Q: The target is an HTH hxlR-type domain-containing protein from Pseudomonadota: MPCAADRLLRKLWGQWKTHVIYVLGEQQACRFGVLRRRIAGISPKVLTTRLRELEADGLVWREQENSIPPKVTYGLTKAGRAVHAVLKDIEQIDL

The starting antibody Fv, numbered sequentially along each chain, is: VH: EVQLVQSGAEVKKPGASVKVSCKASGYTNDNNDWYWVRQAPGQGLEWIGEIIQALGITNFNEKFKSRATLTVDTSTSTAYLELSSLRSEDTAVYYCARDDVNYYWGQGTLVTVSS VL: DIQMTQSPSSLSASVGDRVTITCKASQNVKNYLAWFQQKPGKAPKGLIYSATILRSGVPSRFSGSGSGTDFTLTISSLQPEDFATYYCQQSYRLPDTFGQGTKVEIK

Folding the sequences together gives this model.
Amino acid sequence: MPCAADRLLRKLWGQWKTHVIYVLGEQQACRFGVLRRRIAGISPKVLTTRLRELEADGLVWREQENSIPPKVTYGLTKAGRAVHAVLKDIEQIDL
Amino acid sequence: EVQLVQSGAEVKKPGASVKVSCKASGYTNDNNDWYWVRQAPGQGLEWIGEIIQALGITNFNEKFKSRATLTVDTSTSTAYLELSSLRSEDTAVYYCARDDVNYYWGQGTLVTVSS
Amino acid sequence: DIQMTQSPSSLSASVGDRVTITCKASQNVKNYLAWFQQKPGKAPKGLIYSATILRSGVPSRFSGSGSGTDFTLTISSLQPEDFATYYCQQSYRLPDTFGQGTKVEIK
Repeated sequence: MPCAADRLLRKLWGQWKTHVIYVLGEQQACRFGVLRRRIAGISPKVLTTRLRELEADGLVWREQENSIPPKVTYGLTKAGRAVHAVLKDIEQIDL
Repeated sequence: EVQLVQSGAEVKKPGASVKVSCKASGYTNDNNDWYWVRQAPGQGLEWIGEIIQALGITNFNEKFKSRATLTVDTSTSTAYLELSSLRSEDTAVYYCARDDVNYYWGQGTLVTVSS
Repeated sequence: DIQMTQSPSSLSASVGDRVTITCKASQNVKNYLAWFQQKPGKAPKGLIYSATILRSGVPSRFSGSGSGTDFTLTISSLQPEDFATYYCQQSYRLPDTFGQGTKVEIK
């Protein structure tokens, strides 16, 4: 049976997911365009897909405001914040 | 649209336990969190604890940690708060809530503890 | 624990008034601050999360501002349905904590 760490790592599979979590952890919440600008090389289609996956896994929340044009904001759930803290610890490892 | 429906009011004696249920209906995400909050008569809101579903983690306010149990039955989308060793100061309305952003609240469950 | 202090504890206002409620955290909570409205005998209702993000379905007369330790809820033109008690809540550090509440009453 996969351990808890393996289950978490599976939620983070996919290019750009850890980048999205990192940006949202540092920015606390931001619009789609800000995310795209902060993650060099990501296409809008891929970013959309990664955000949907992270939302389904309970790591990211999404709010669309009733305005014209609609404003969509993303941020980390409490689970996503815990993952962000682990990613920051991983970044400290000098390999 | 998510609705949270809680179990009915309870009257308990000091030293007893109570188990409050909270059933979610409508579109829900099993990875969303559950929160429990209480409000004593005429007083403000007090956070009891949470279940972070995506990580399988339960966190408690230290005040309740020795007496509270939080569980979820994912097959019925129902969360439970069990509070043991009840005291008169535990008399309050107990609320469940879901989702950090769209913070849906149950209607509340009055628990009265009296001798 | 992070203490949340609201000011004022109560206020009286008339329909159409601009109402401002402040919430001060004892430590930096970044933007992990929410505002709730509660009417007597009812469950709280979320208004604002992440300090400034208006929850879907909440009237635009409500706005939130601030970050770090000092936060403000503003009602630009008070309506009859806005007479209630308002709470702030931080969710940055465990345990989550609420302000003591601000009761907005009809003048």

A: All structures and outcomes here are computed predictions, not measurements.

Q: What's the verdict on VH N31T/D33A?

A: Unfavourable, with weaker predicted binding. In CDR-H1, Asn31 hydrogen-bonds to the backbone of target Ala56 and rests against Asp57; threonine only grazes this patch, perhaps lacking the reach. Ala33 gives up a faint contact with target Lys78. VH Asn29 also loses its bond to target Glu55, and VH Ala54 leaves target Gly58.

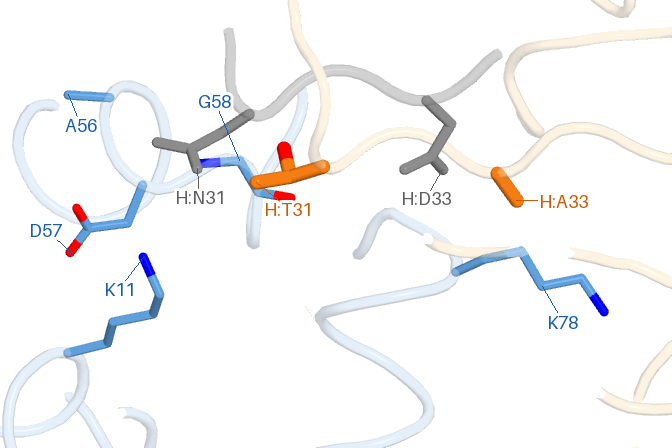
VH N31T/D33A near target Ala56, Asp57 and Lys78, with old side chains gray, new ones orange and target residues blue. Throughout, dashed lines are the polar contacts of just the one model drawn; the text goes by what most predictions agree on, which may be fewer bonds.

Q: Does VH N31R/I52W with VL L54Y/D96Y reduce affinity for the target?

A: Yes, predicted affinity falls sharply, and no reliable pose emerges. Bulky residues replace VH Asn31, VH Ile52 against target Ala79, and the peripheral VL Leu54, so crowding is plausible. Tyrosine also cannot reproduce VL Asp96's salt bridge to target Lys78.

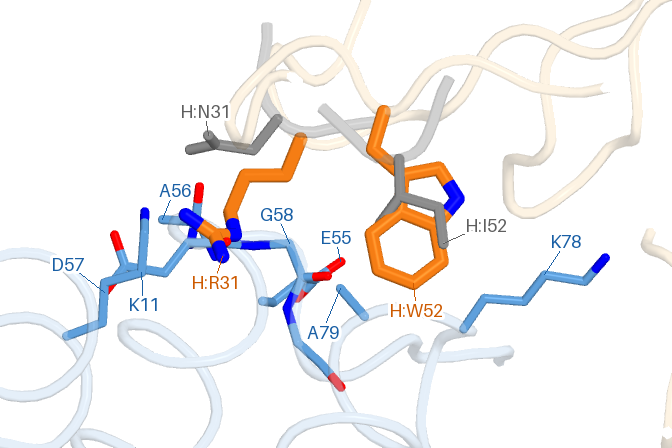
VH N31R/I52W laid onto the earlier pose, near target Ala56, Asp57 and Ala79.

Q: Is VH N31D/I52V/L55A with VL Y32R predicted to bind more strongly?

A: No, it appears to bind far more weakly, and its placement is uncertain. Aspartate lacks VH Asn31's hydrogen-bond donor, and both CDR-H2 side chains covering target Ala79 shrink. VL Tyr32, which lies against target Gln28 and Arg81, becomes a positive charge that might repel the latter.

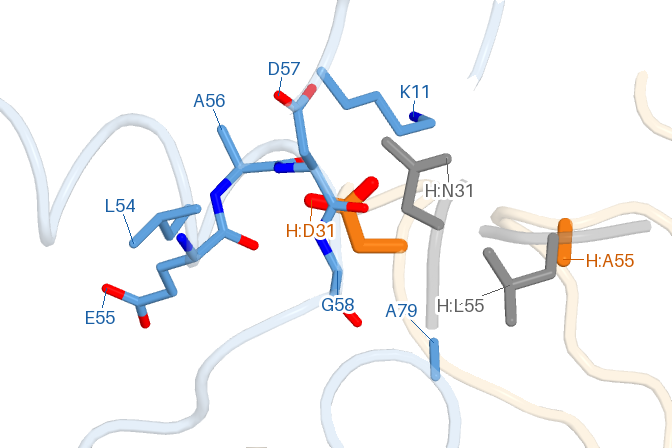
VH L55A/N31D laid onto the earlier pose, near target Ala56, Asp57 and Ala79.

Q: What's the verdict on VH N29R with VL N31L/R55N/Y92R?

A: Very unfavourable, with no dependable predicted complex. The incumbent's VH Asn29 bonds to the backbone of target Glu55 and Ala56, a geometry the longer arginine may miss. VL Asn31 lies against target Gln28, while VL Arg55 and Tyr92 only brush the target. No single culprit can be identified.

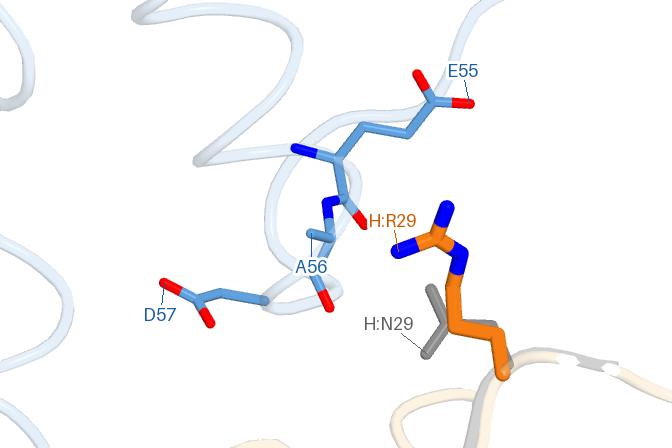
VH N29R beside target Glu55, Ala56 and Asp57.

Q: Does VH L55K/N102D reduce affinity?

A: Yes, modelled affinity drops steeply, leaving the pose unresolved. Lysine puts a charge where VH Leu55 makes a nonpolar contact with target Ala79. In CDR-H3, Asp102 adds negative charge where asparagine skims target Glu63. Either mismatch could be responsible.

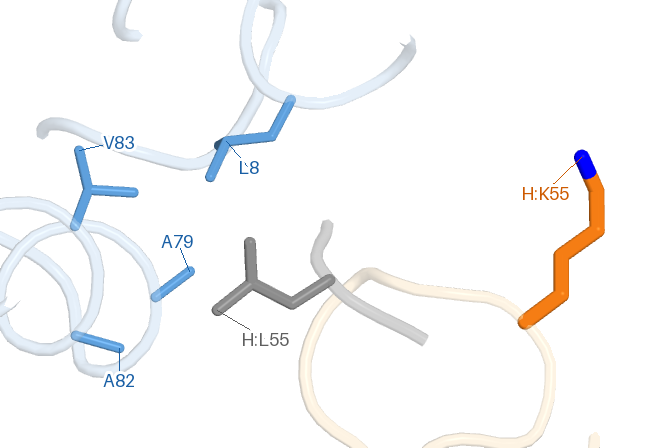
VH L55K laid onto the earlier pose, near target Leu8, Ala79 and Val83.

Q: Is VH N31L/D100P with VL Y32L/S50H predicted to bind more strongly?

A: No, it appears much weaker and cannot be docked with confidence. Leucine and proline lack the polar groups that VH Asn31 and Asp100 offer the backbone of target Ala56 and Lys78, respectively. VL Tyr32 loses its ring, and histidine enlarges VL Ser50 beside target Trp61.

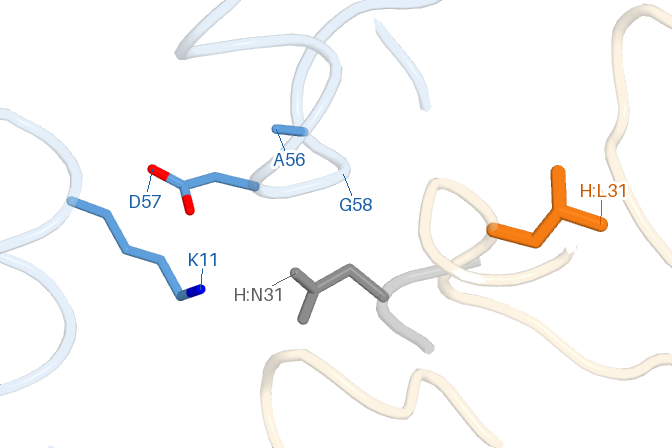
VH N31L laid onto the earlier pose, near target Ala56, Asp57 and Gly58.

Q: What's the verdict on VH N31W with VL D96E?

A: Strongly unfavourable in the prediction, with no trustworthy pose. Tryptophan may be too large for VH Asn31's place against the target backbone. Glutamate keeps VL Asp96's charge, but its extra length could misalign the bridge to target Lys78.

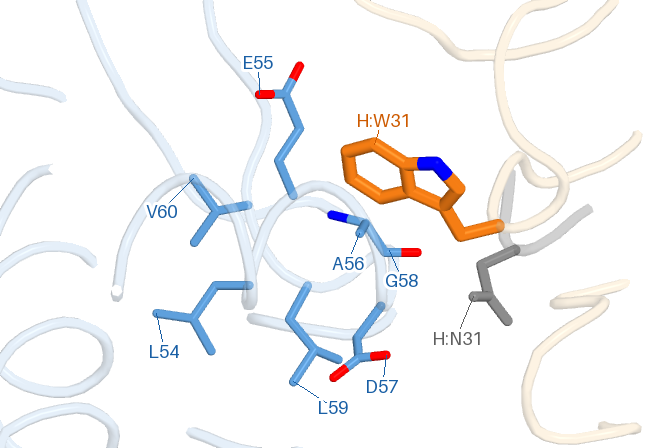
VH N31W laid onto the earlier pose, near target Glu55, Ala56 and Asp57.

Q: Does VL S56A/D96T reduce affinity?

A: Yes, computed affinity decreases. In CDR-L3, Thr96 hydrogen-bonds to target Lys78 but forfeits the salt bridge, probably a poor exchange. In CDR-L2, Ser56's backbone bond to target Glu63 disappears with alanine, as does VL Ile53's contact with that glutamate.

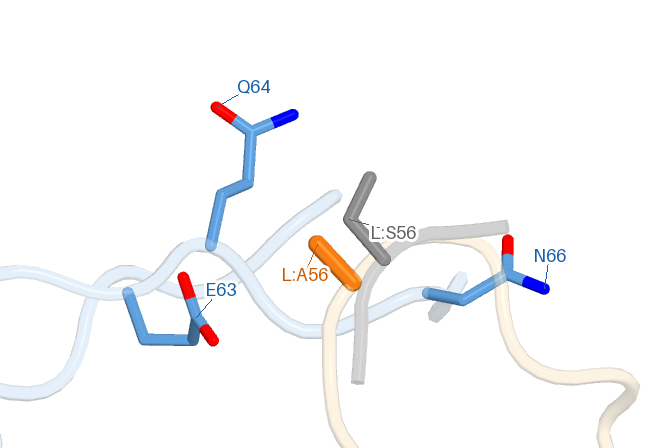
VL S56A beside target Glu63, Gln64 and Asn66.

Q: Is VH G56R with VL N31K predicted to bind more strongly?

A: Yes, it appears to bind more strongly and becomes the incumbent. Where CDR-H2's glycine makes no lasting contact, Arg56 lies against target Arg7. VL Lys31 stays against target Gln28 but loses asparagine's backbone hydrogen bond. The added contact may outweigh the repulsion between arginines, though neither substitution is tested alone.

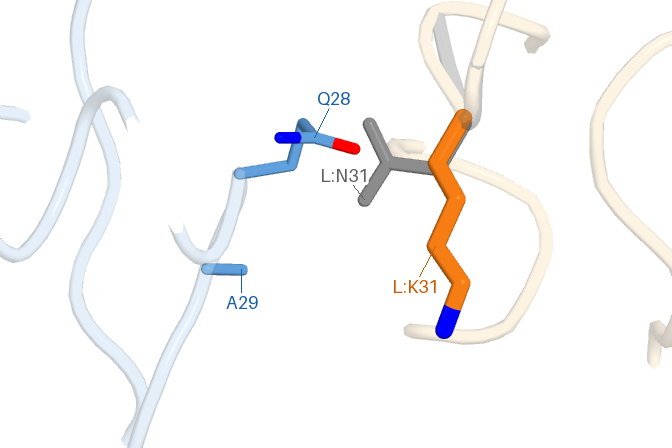
VL N31K beside target Gln28 and Ala29.

Q: What's the verdict on VH N29E with VL Y32I/L54V/D96N?

A: Predicted binding is far weaker, and the pose is unreliable. Glutamate cannot donate VH Asn29's hydrogen bonds, isoleucine lacks VL Tyr32's broad face, and Asn96 removes a negative partner of target Lys78. VL L54V trims a marginal contact, so the other substitutions seem likelier causes.

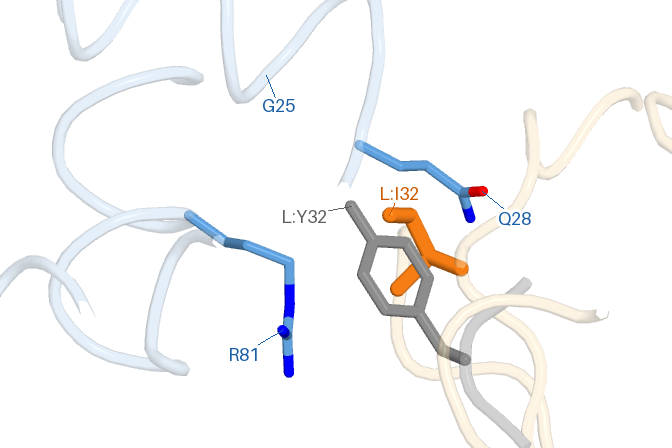
VL Y32I beside target Gly25, Gln28 and Arg81.

Q: Does VH Y35K/E50L with VL Y32N/Y49L reduce affinity?

A: Yes, predicted affinity falls heavily, with no settled binding mode. VH Tyr35 and Glu50 both press against target Lys78, the glutamate forming a salt bridge; replacing them adds positive charge and removes negative. Also gone are the rings of VL Tyr32 and framework Tyr49, which lies against target Trp61 and Glu63.

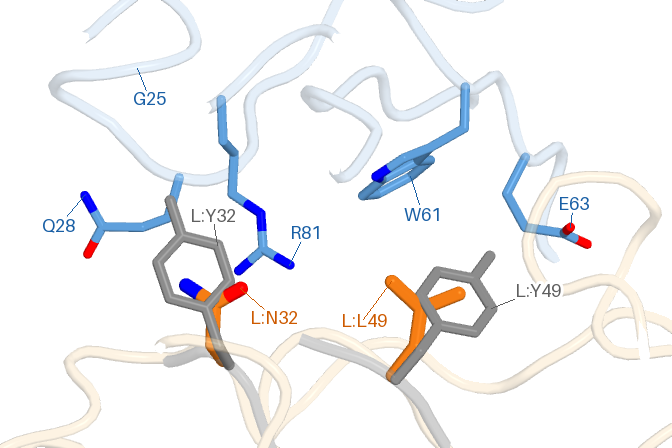
VL Y32N/Y49L laid onto the earlier pose, near target Gln28, Trp61, Glu63 and Arg81.

Q: Is VH Y103R with VL L33F/I53L/Y92N predicted to bind more strongly?

A: Yes, it appears stronger and takes over as incumbent, though the contacts don't explain why. VH 103 and VL 33 have no steady target contact before or after, and VL 92 still just brushes target Arg81. VL Leu53 trades isoleucine's packing on target Glu65 and Thr73 for lighter touches. VH Asp100 and VL Lys31 also loosen from target Thr77 and Gln28, respectively.

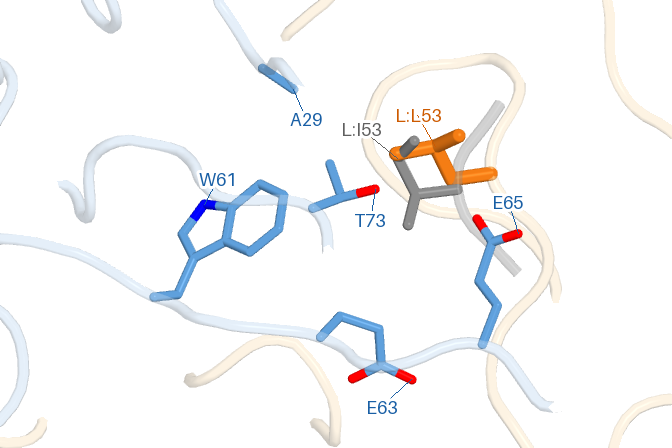
VL I53L near target Trp61, Glu65 and Thr73.

Q: What's the verdict on VH V101N with VL S91D?

A: Neutral. Predicted binding is about the same, so the incumbent stays. VL Asp91 keeps serine's backbone bond to target Arg81, adds a salt bridge to it and contacts target Lys78. VH Asn101 surrenders most of valine's packing on target Trp61 and Glu63. Gain and loss may cancel.

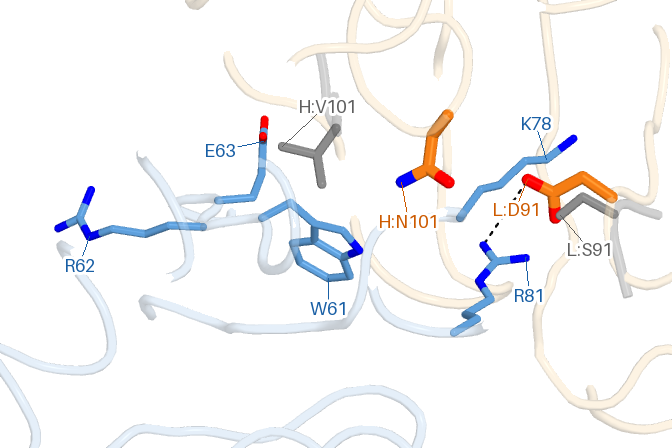
VL S91D and VH V101N near target Trp61, Glu63, Lys78 and Arg81.

Q: Does VH I52L/D100A/V101N with VL S91D reduce affinity?

A: No, predicted affinity increases, and this candidate becomes the incumbent. VH Leu52 keeps isoleucine's contacts with target Lys78 and Ala79. VH Ala100 nestles against target Trp61, whereas the incumbent's aspartate has no steady partner. VH Asn101 now hydrogen-bonds to target Glu63, and VL Asp91 again pairs with Arg81. VH Leu55 also reaches target Val83, and VL Leu54 bonds backbone to backbone with target Asn66. The previous candidate lacks only I52L/D100A, so one or both apparently tip the balance.

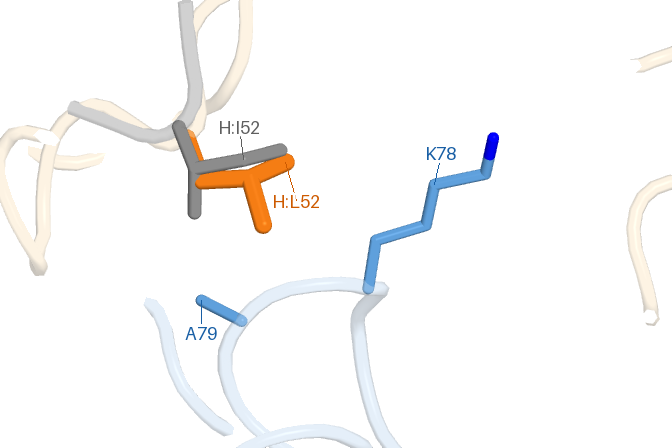
VH I52L beside target Lys78 and Ala79.

Q: Is VH N29S/R56W with VL Y49K/L53R predicted to bind more strongly?

A: No, it appears weaker. VL Arg53 gains salt bridges to target Glu63 and Glu65, and VL Lys49 preserves tyrosine's packing. But VH Ser29 loses the backbone bond to target Glu55, and VH Trp56 leaves target Arg7. The VH Ala100, VH Asn101 and VL Leu54 interactions just described also vanish, together probably outweighing the new bridges.

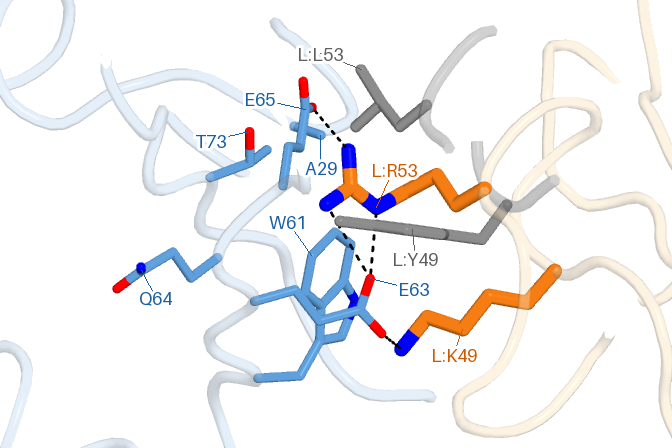
VL L53R/Y49K near target Trp61, Glu63, Glu65 and Thr73.

Q: Which design is best overall?

A: The one carrying VH I52L/G56R/D100A/V101N/Y103R and VL N31K/L33F/I53L/S91D/Y92N. It has a confidently modelled interface and is predicted to bind far better than the start: VH: EVQLVQSGAEVKKPGASVKVSCKASGYTNDNNDWYWVRQAPGQGLEWIGEILQALRITNFNEKFKSRATLTVDTSTSTAYLELSSLRSEDTAVYYCARDANNRYWGQGTLVTVSS VL: DIQMTQSPSSLSASVGDRVTITCKASQNVKKYFAWFQQKPGKAPKGLIYSATLLRSGVPSRFSGSGSGTDFTLTISSLQPEDFATYYCQQDNRLPDTFGQGTKVEIK

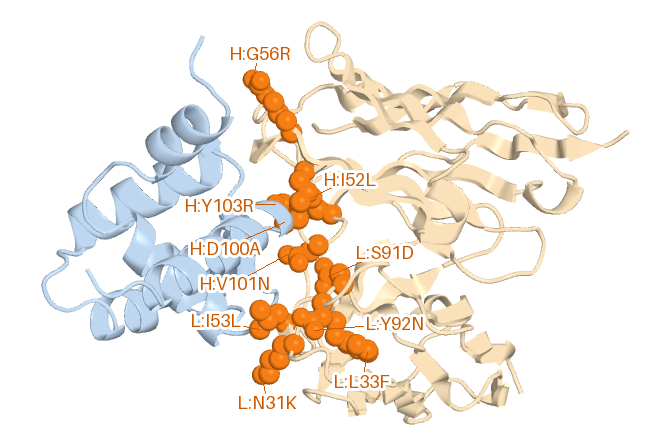
The final complex, target pale blue and binder pale orange, with side chains that differ from the start as orange spheres.

Q: What does this target want from a binder?

A: The predictions favour acidic partners for its helical Lys78 and Arg81: VH Glu50 and VL Asp96 for the lysine, VL Asp91 for the arginine, with VH Tyr35 and VL Tyr32 packed alongside. The backbone at target Glu55 and Ala56 suits compact hydrogen-bond donors, VH Asn29 and Asn31.

Target Ala79 and Val83 take nonpolar cover from the leucines at VH 52 and 55, with VH Arg56 reaching target Arg7. On the strand bearing Trp61 and Glu63, the favoured combination is small VH Ala100, polar VH Asn101, aromatic VL Tyr49 and positive VL Arg55.

The predictions discourage replacing VH Asn29, VH Asn31, VL Tyr32 or VL Asp96: every candidate doing so fares worse, although always with other substitutions present. They also caution against adding salt bridges at the expense of existing packing and backbone bonds.